# Side-chain requirements for a minibinder against ribosomal protein uS10

A surface that mixes exposed hydrocarbon, open backbone and charged groups poses a chemical problem: a binder must cover the nonpolar parts while compensating the polar ones for the water they lose. Bacterial small ribosomal subunit protein uS10 presents such a surface where a helix, a loop and a strand meet. Here it faces variants of a helical minibinder of 73 residues. All structures and outcomes are computed, and none has been checked by experiment.

Target sequence: MEKIRVKVFSYDYRLLEESVKTIMAQLSHKGIVITGPIILPTKRKLYTVLRSPHADKKSREQFETKIHKRMIEIKNPTKEVMNILRDISLPAGIDITVKDLSQ

Starting binder sequence: QPEARRRRLALDELILGIAEARVKRYAAAGVSPRDLRRLRAFLRRMRELIRRESPEFPAIVDRYRRFARRLFQ

Folding the sequences together gives this model.
Amino acid sequence: MEKIRVKVFSYDYRLLEESVKTIMAQLSHKGIVITGPIILPTKRKLYTVLRSPHADKKSREQFETKIHKRMIEIKNPTKEVMNILRDISLPAGIDITVKDLSQ
Amino acid sequence: QPEARRRRLALDELILGIAEARVKRYAAAGVSPRDLRRLRAFLRRMRELIRRESPEFPAIVDRYRRFARRLFQ
Repeated sequence: MEKIRVKVFSYDYRLLEESVKTIMAQLSHKGIVITGPIILPTKRKLYTVLRSPHADKKSREQFETKIHKRMIEIKNPTKEVMNILRDISLPAGIDITVKDLSQ
Repeated sequence: QPEARRRRLALDELILGIAEARVKRYAAAGVSPRDLRRLRAFLRRMRELIRRESPEFPAIVDRYRRFARRLFQ
């Protein structure tokens, strides 16, 4: 595996920043070449929830949610790097995706 | 190709491990027992698909992620 891309997502930007710092700190002790963290465009989702008590059928709310994103790329990840990513403790509001960029 | 297969399996194991850690955090955060059972069902499905080397694994991961994201909003 020559390179992997790790994207980190959260609705809470402060939680995201702390989590990215934790990831970077855990990886920096292993002599690993890391690109990033790169700030990706915030995703905005609008959705409508019908919020009617039994007596108020006309009530509805629109909610805008913001998904903050960061990306790091790890060159030549070792098995140790993979174990660190697997075992790292992050808050429940953090979502992580991993993609293999070896082509 | 043995090396490509090993890379794919290592990546899938990592993805499952990350999901397992996240579900533990949801449990600690007080997610309902019904929703927690569904999250754990996703984990069991993902583990089985890895074991079988099924091409359905990415699709199940996507469904898991959508469900998990909804629970935290």

Each trial alters the best design so far, initially the starting binder, and is compared with it.

Trial 1. L14→M + R22→F alters two residues on the binder's first helix. L14 lies against target M82, L85, R86 and V98, while R22 forms a salt bridge with target D95. Predicted binding is far weaker, and no reliable pose emerges. Phenylalanine cannot replace the charge and methionine may fit less well, but their effects are not separated.

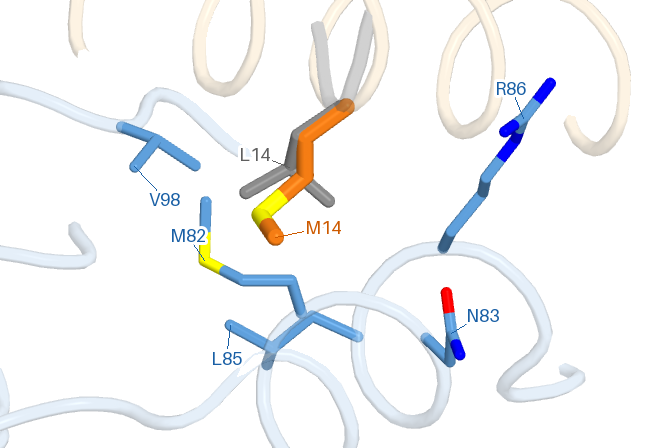
L14→M overlaid on the earlier pose near target M82, L85, R86 and V98, with the old side chain gray, the new one orange and target residues blue. Here and below, any dashes link polar atoms that lie close in one sampled model; the text follows the consensus of the predictions, so the two can differ.

Trial 2. L14→W + R25→I replaces the same leucine and an arginine that hydrogen-bonds to the target backbone at I88 and L90. The result is a large predicted loss, with the binder's placement uncertain. Tryptophan may be too bulky, and the isoleucine side chain cannot donate hydrogen bonds.

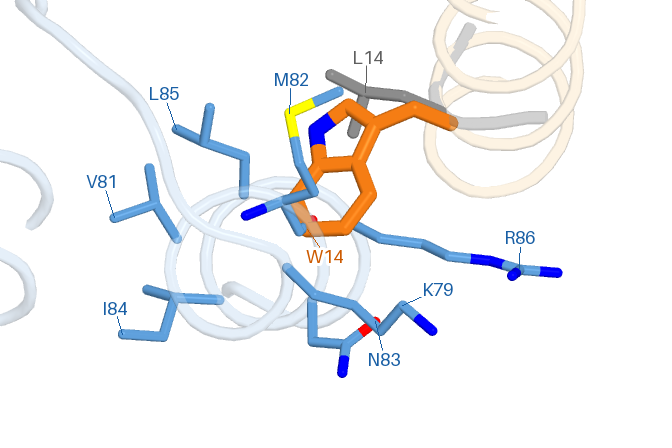
L14→W overlaid on the earlier pose beside target M82, L85 and R86.

Trial 3. In G17→Q + F72→V, the glycine grazes target R86, and the phenylalanine, on the third helix, covers target A92 and G93. The variant is far inferior by the score and has no dependable pose. Added bulk at position 17 or lost bulk at 72 could be responsible.

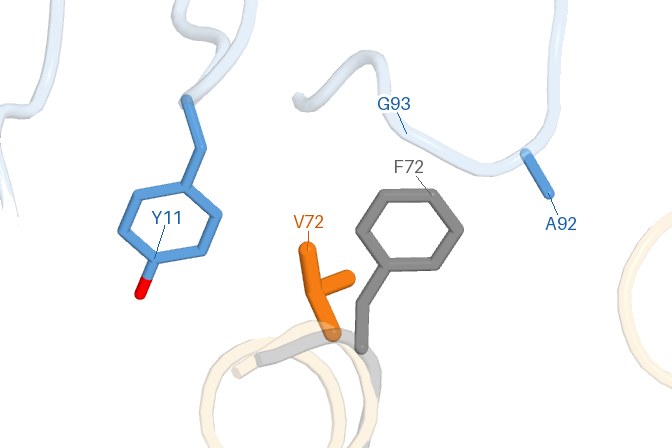
F72→V overlaid on the earlier pose near target Y11, A92 and G93.

Trial 4. G17→Q + R22→Y + R25→V changes that glycine and the arginines that engage target D95 and the loop backbone. Predicted binding is much weaker, and the complex is poorly defined. Removing both polar anchors is a plausible cause, although the glutamine may contribute.

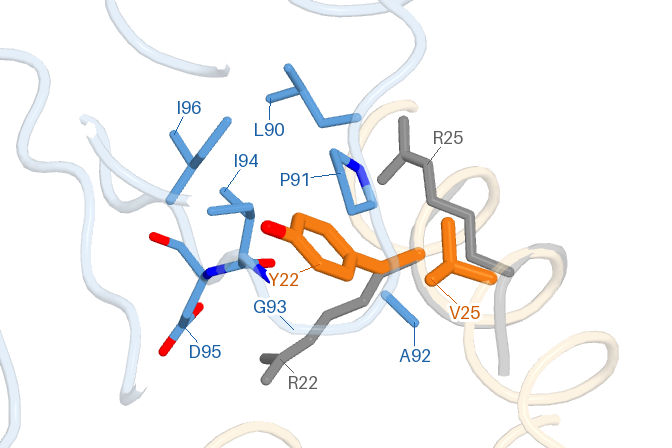
R22→Y + R25→V overlaid on the earlier pose along target L90 to I96.

Trial 5. F72→V alone shrinks the side chain over target A92 and G93. This brings a predicted gain and is carried forward. Valine keeps the G93 contact and meets target Y11, perhaps fitting more easily between them. The result also implicates G17→Q in the loss in trial 3.

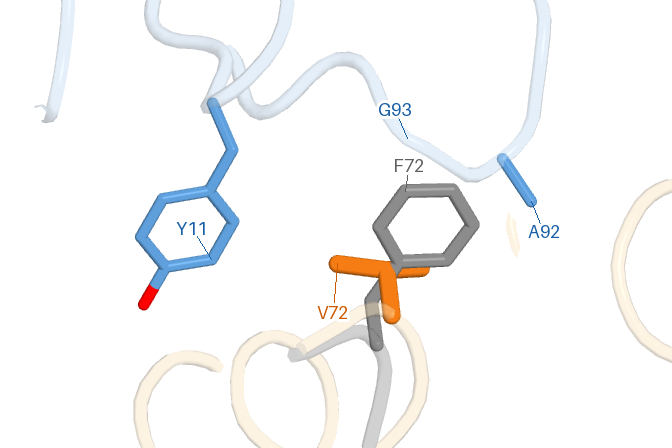
F72→V with target Y11, A92 and G93.

Trial 6. R65→Q replaces a third-helix arginine that pairs with target D95 and rests on T97. A large predicted loss follows, leaving no trustworthy pose. Glutamine is polar but shorter and neutral, which suggests that charge or reach matters here.

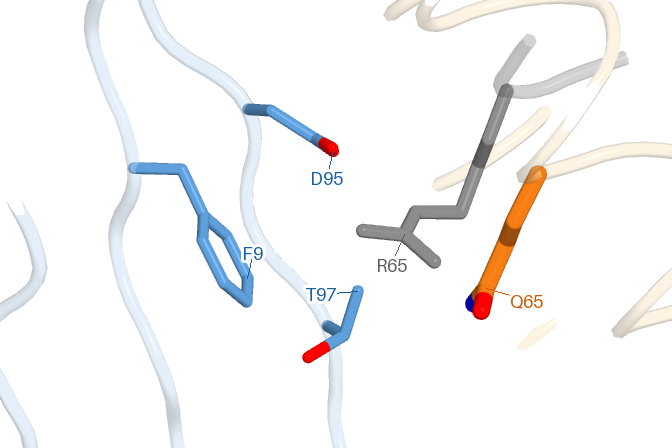
R65→Q with target F9, D95 and T97.

Trial 7. K24→R + R69→A changes a lysine with no steady target contact and an arginine that touches target Y11 close to target K45. Predicted binding is stronger, and both changes are kept. R24 likewise has no lasting contact, and A69 only brushes Y11. Relief of repulsion from K45 is the likely reason, though neither change is tested alone.

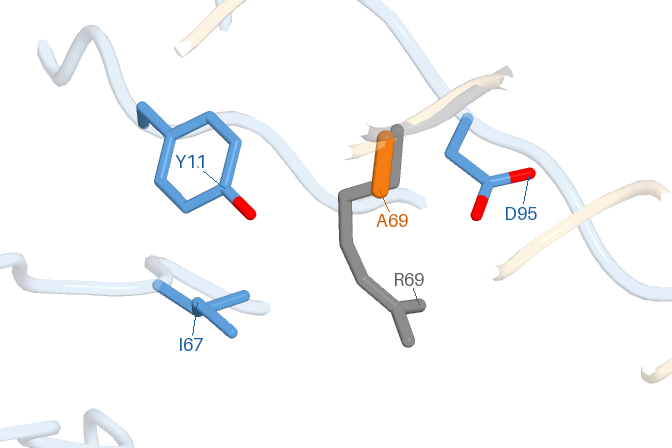
R69→A with target Y11, I67 and D95.

Trial 8. L11→E + L14→V replaces two leucines that share target V98, with L14 also reaching the target helix. By the score this is far inferior, and no pose can be assigned with confidence. Glutamate probably brings charge against a nonpolar patch, while valine may be too short to span helix and strand.

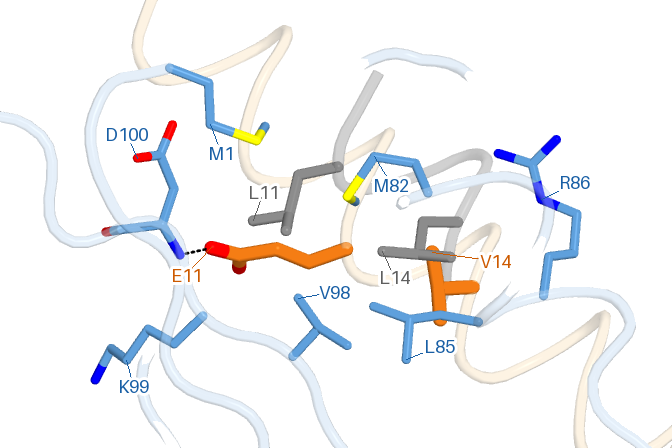
L11→E + L14→V with target M82, L85, R86, V98 and D100.

Trial 9. Y26→M + A69→F alters the tyrosine on target A92 and the alanine at the edge of target Y11. Predicted binding is essentially unchanged, so neither is retained. M26 still meets A92, and F69 spreads over target F9, S10, Y11, I67 and D95. Meanwhile binder R25 loses A92, and binder V72 shifts from Y11 to A92. These rearrangements may offset the broader contact.

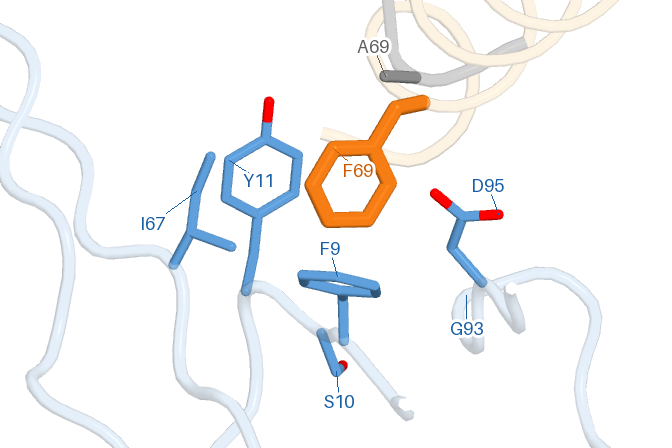
A69→F with target F9, S10, Y11, I67 and D95.

Trial 10. L11→R + G17→Y changes the leucine on target V98 and the glycine beside target R86. The predicted loss is large, with no reliable placement. As with glutamate, a charge at position 11 may suit V98 poorly, and tyrosine at 17 may crowd the target helix.

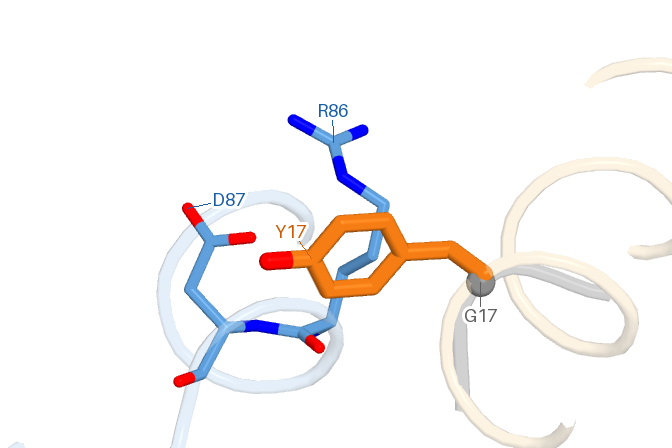
G17→Y overlaid on the earlier pose near target R86 and D87.

Trial 11. R65→Y puts an aromatic ring in place of the arginine on target D95 and T97. Predicted binding is far weaker and the pose uncertain. A large side chain with a hydroxyl apparently cannot stand in for the salt bridge.

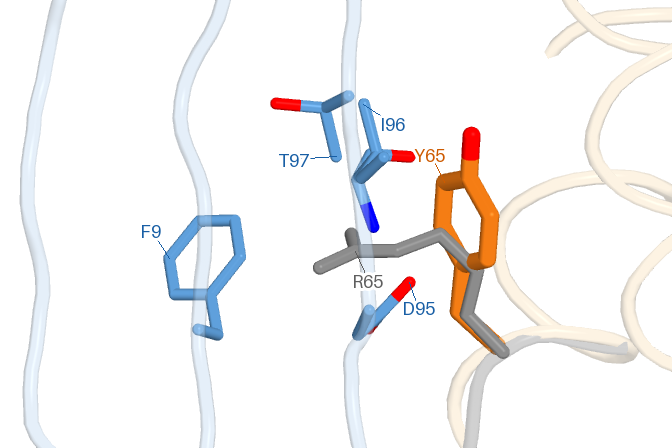
R65→Y overlaid on the earlier pose near target F9, D95 and T97.

Trial 12. I18→M + A69→D + Q73→F changes the isoleucine on target I96 and two residues beside target Y11. The variant proves far inferior by the score, without a well-defined complex. Aspartate could be repelled by target D95, or methionine could pack less snugly, but no single change can be blamed.

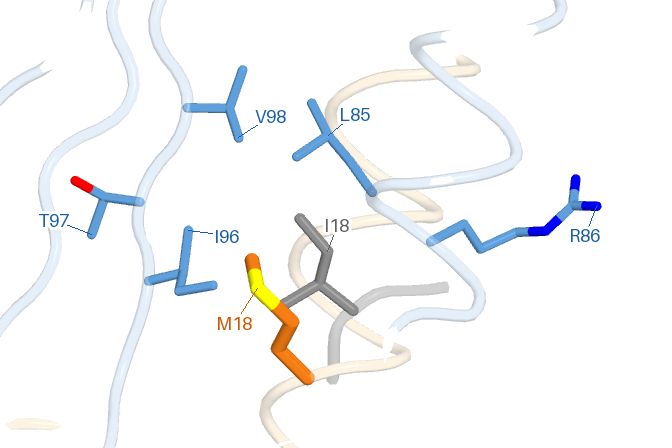
I18→M with target L85, R86, I96 and V98.

Trial 13. I15→L + R65→N alters an isoleucine that skims target V98 and the arginine paired with target D95. There is a large predicted loss and no dependable pose. Since glutamine and tyrosine at 65 each suffice for such a loss, the missing salt bridge is the simplest explanation.

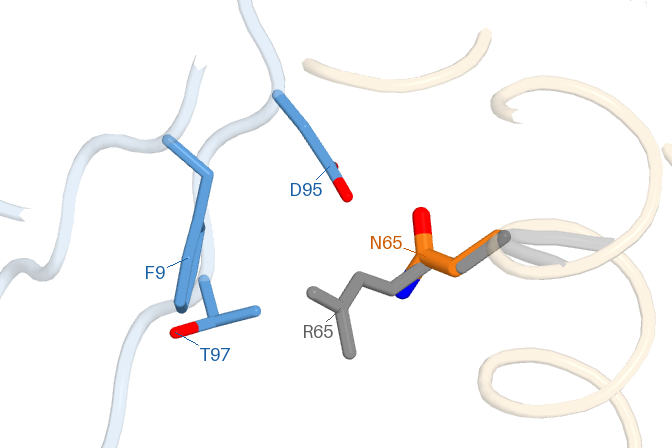
R65→N overlaid on the earlier pose near target F9, D95 and T97.

Trial 14. L11→F + Y26→I exchanges the side chains on target V98 and A92, respectively. The variant is about level by the score and is not kept. F11 reaches target I4, V98, K99 and D100, and I26 stays on A92. Binder I15 and I18 gain packing on V98, but contacts with target L85, S102 and Y11 are lost, perhaps cancelling any benefit.

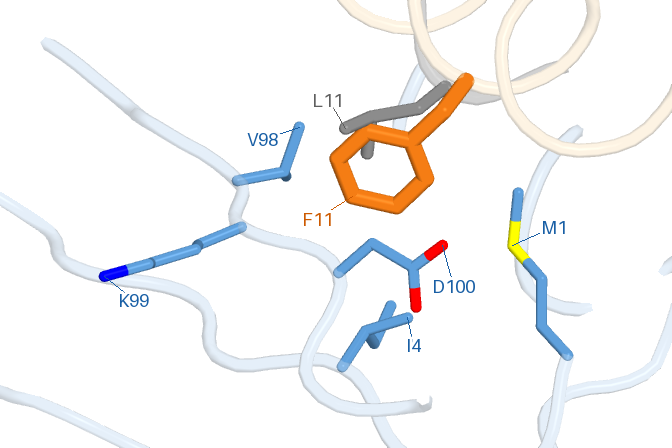
L11→F with target I4, V98, K99 and D100.

Trial 15. Q1→S + Y26→M + V72→F changes a terminal residue with no steady contact, the tyrosine on target A92, and the valine on target Y11 and G93. The variant is superior by the score, and all three changes are carried forward. S1 remains free, M26 holds A92, and F72 again covers A92 and G93. Binder Q73 gains a hydrogen bond to target Y47, which may help, although no change is isolated. Given trial 5, the preference at 72 may depend on its neighbours.

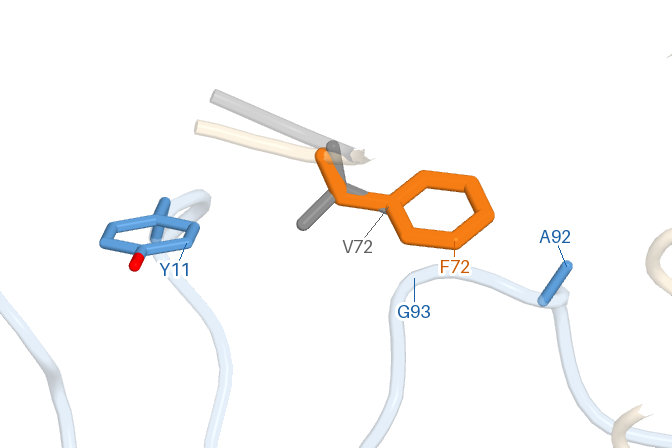
V72→F with target Y11, A92 and G93.

Trial 16. I15→Q makes the residue at the margin of target V98 polar. Predicted binding stays about the same, and the change is not adopted. Glutamine lies against V98 and hydrogen-bonds to the target backbone at I96 and V98, while binder L11 extends to target K99 and D100. The new bonds may only repay the cost of taking the amide out of water.

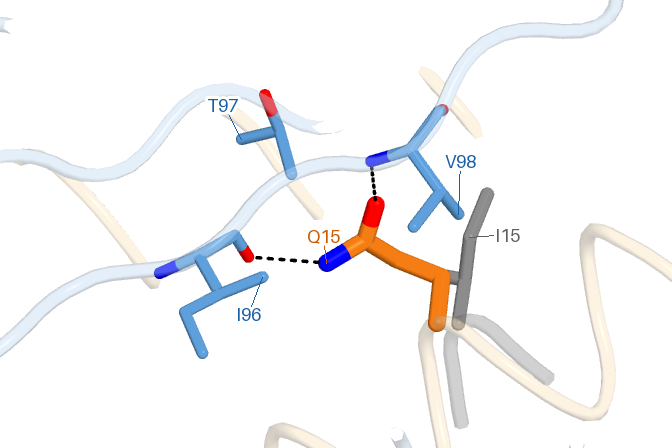
I15→Q with target I96, T97 and V98.

The best design overall comes from trial 15 and differs from the start by Q1→S + K24→R + Y26→M + R69→A. Its predicted binding is far stronger than that of the start, and its interface is modelled with confidence.

Final binder sequence: SPEARRRRLALDELILGIAEARVRRMAAAGVSPRDLRRLRAFLRRMRELIRRESPEFPAIVDRYRRFAARLFQ

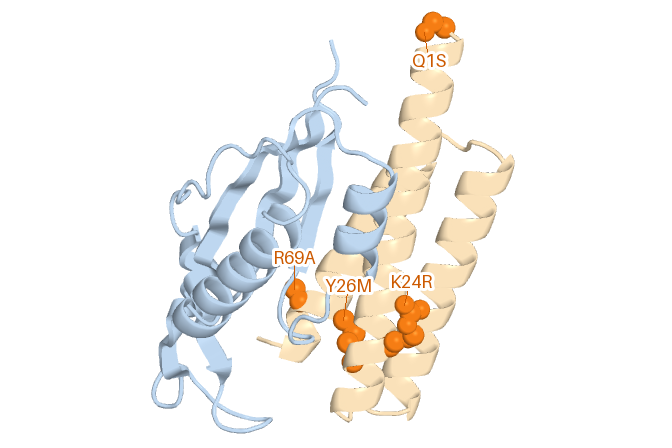
The final complex, with the target pale blue, the binder pale orange and side chains that differ from the start as orange spheres.

The predictions favor a nonpolar stripe at binder positions 11, 14 and 18, facing target M82, L85, I96 and V98. Leucine or phenylalanine serves at 11, while L14 and I18 appear best retained, although they are only ever changed alongside other residues. Arginines supply the polar anchors: R22 and R65 pair with target D95, R25 hydrogen-bonds to the loop backbone, and R7, which is never varied, pairs with target D100. The evidence is most direct for R65.

Binder positions 26 and 72 accept several hydrophobic shapes over target A92 and G93, and position 69 appears to prefer an uncharged residue. The predictions disfavor neutral replacements for R65 and, less directly, for R22 and R25, as well as charge at 11 and bulky replacements for G17. Added contacts alone do not ensure a predicted gain.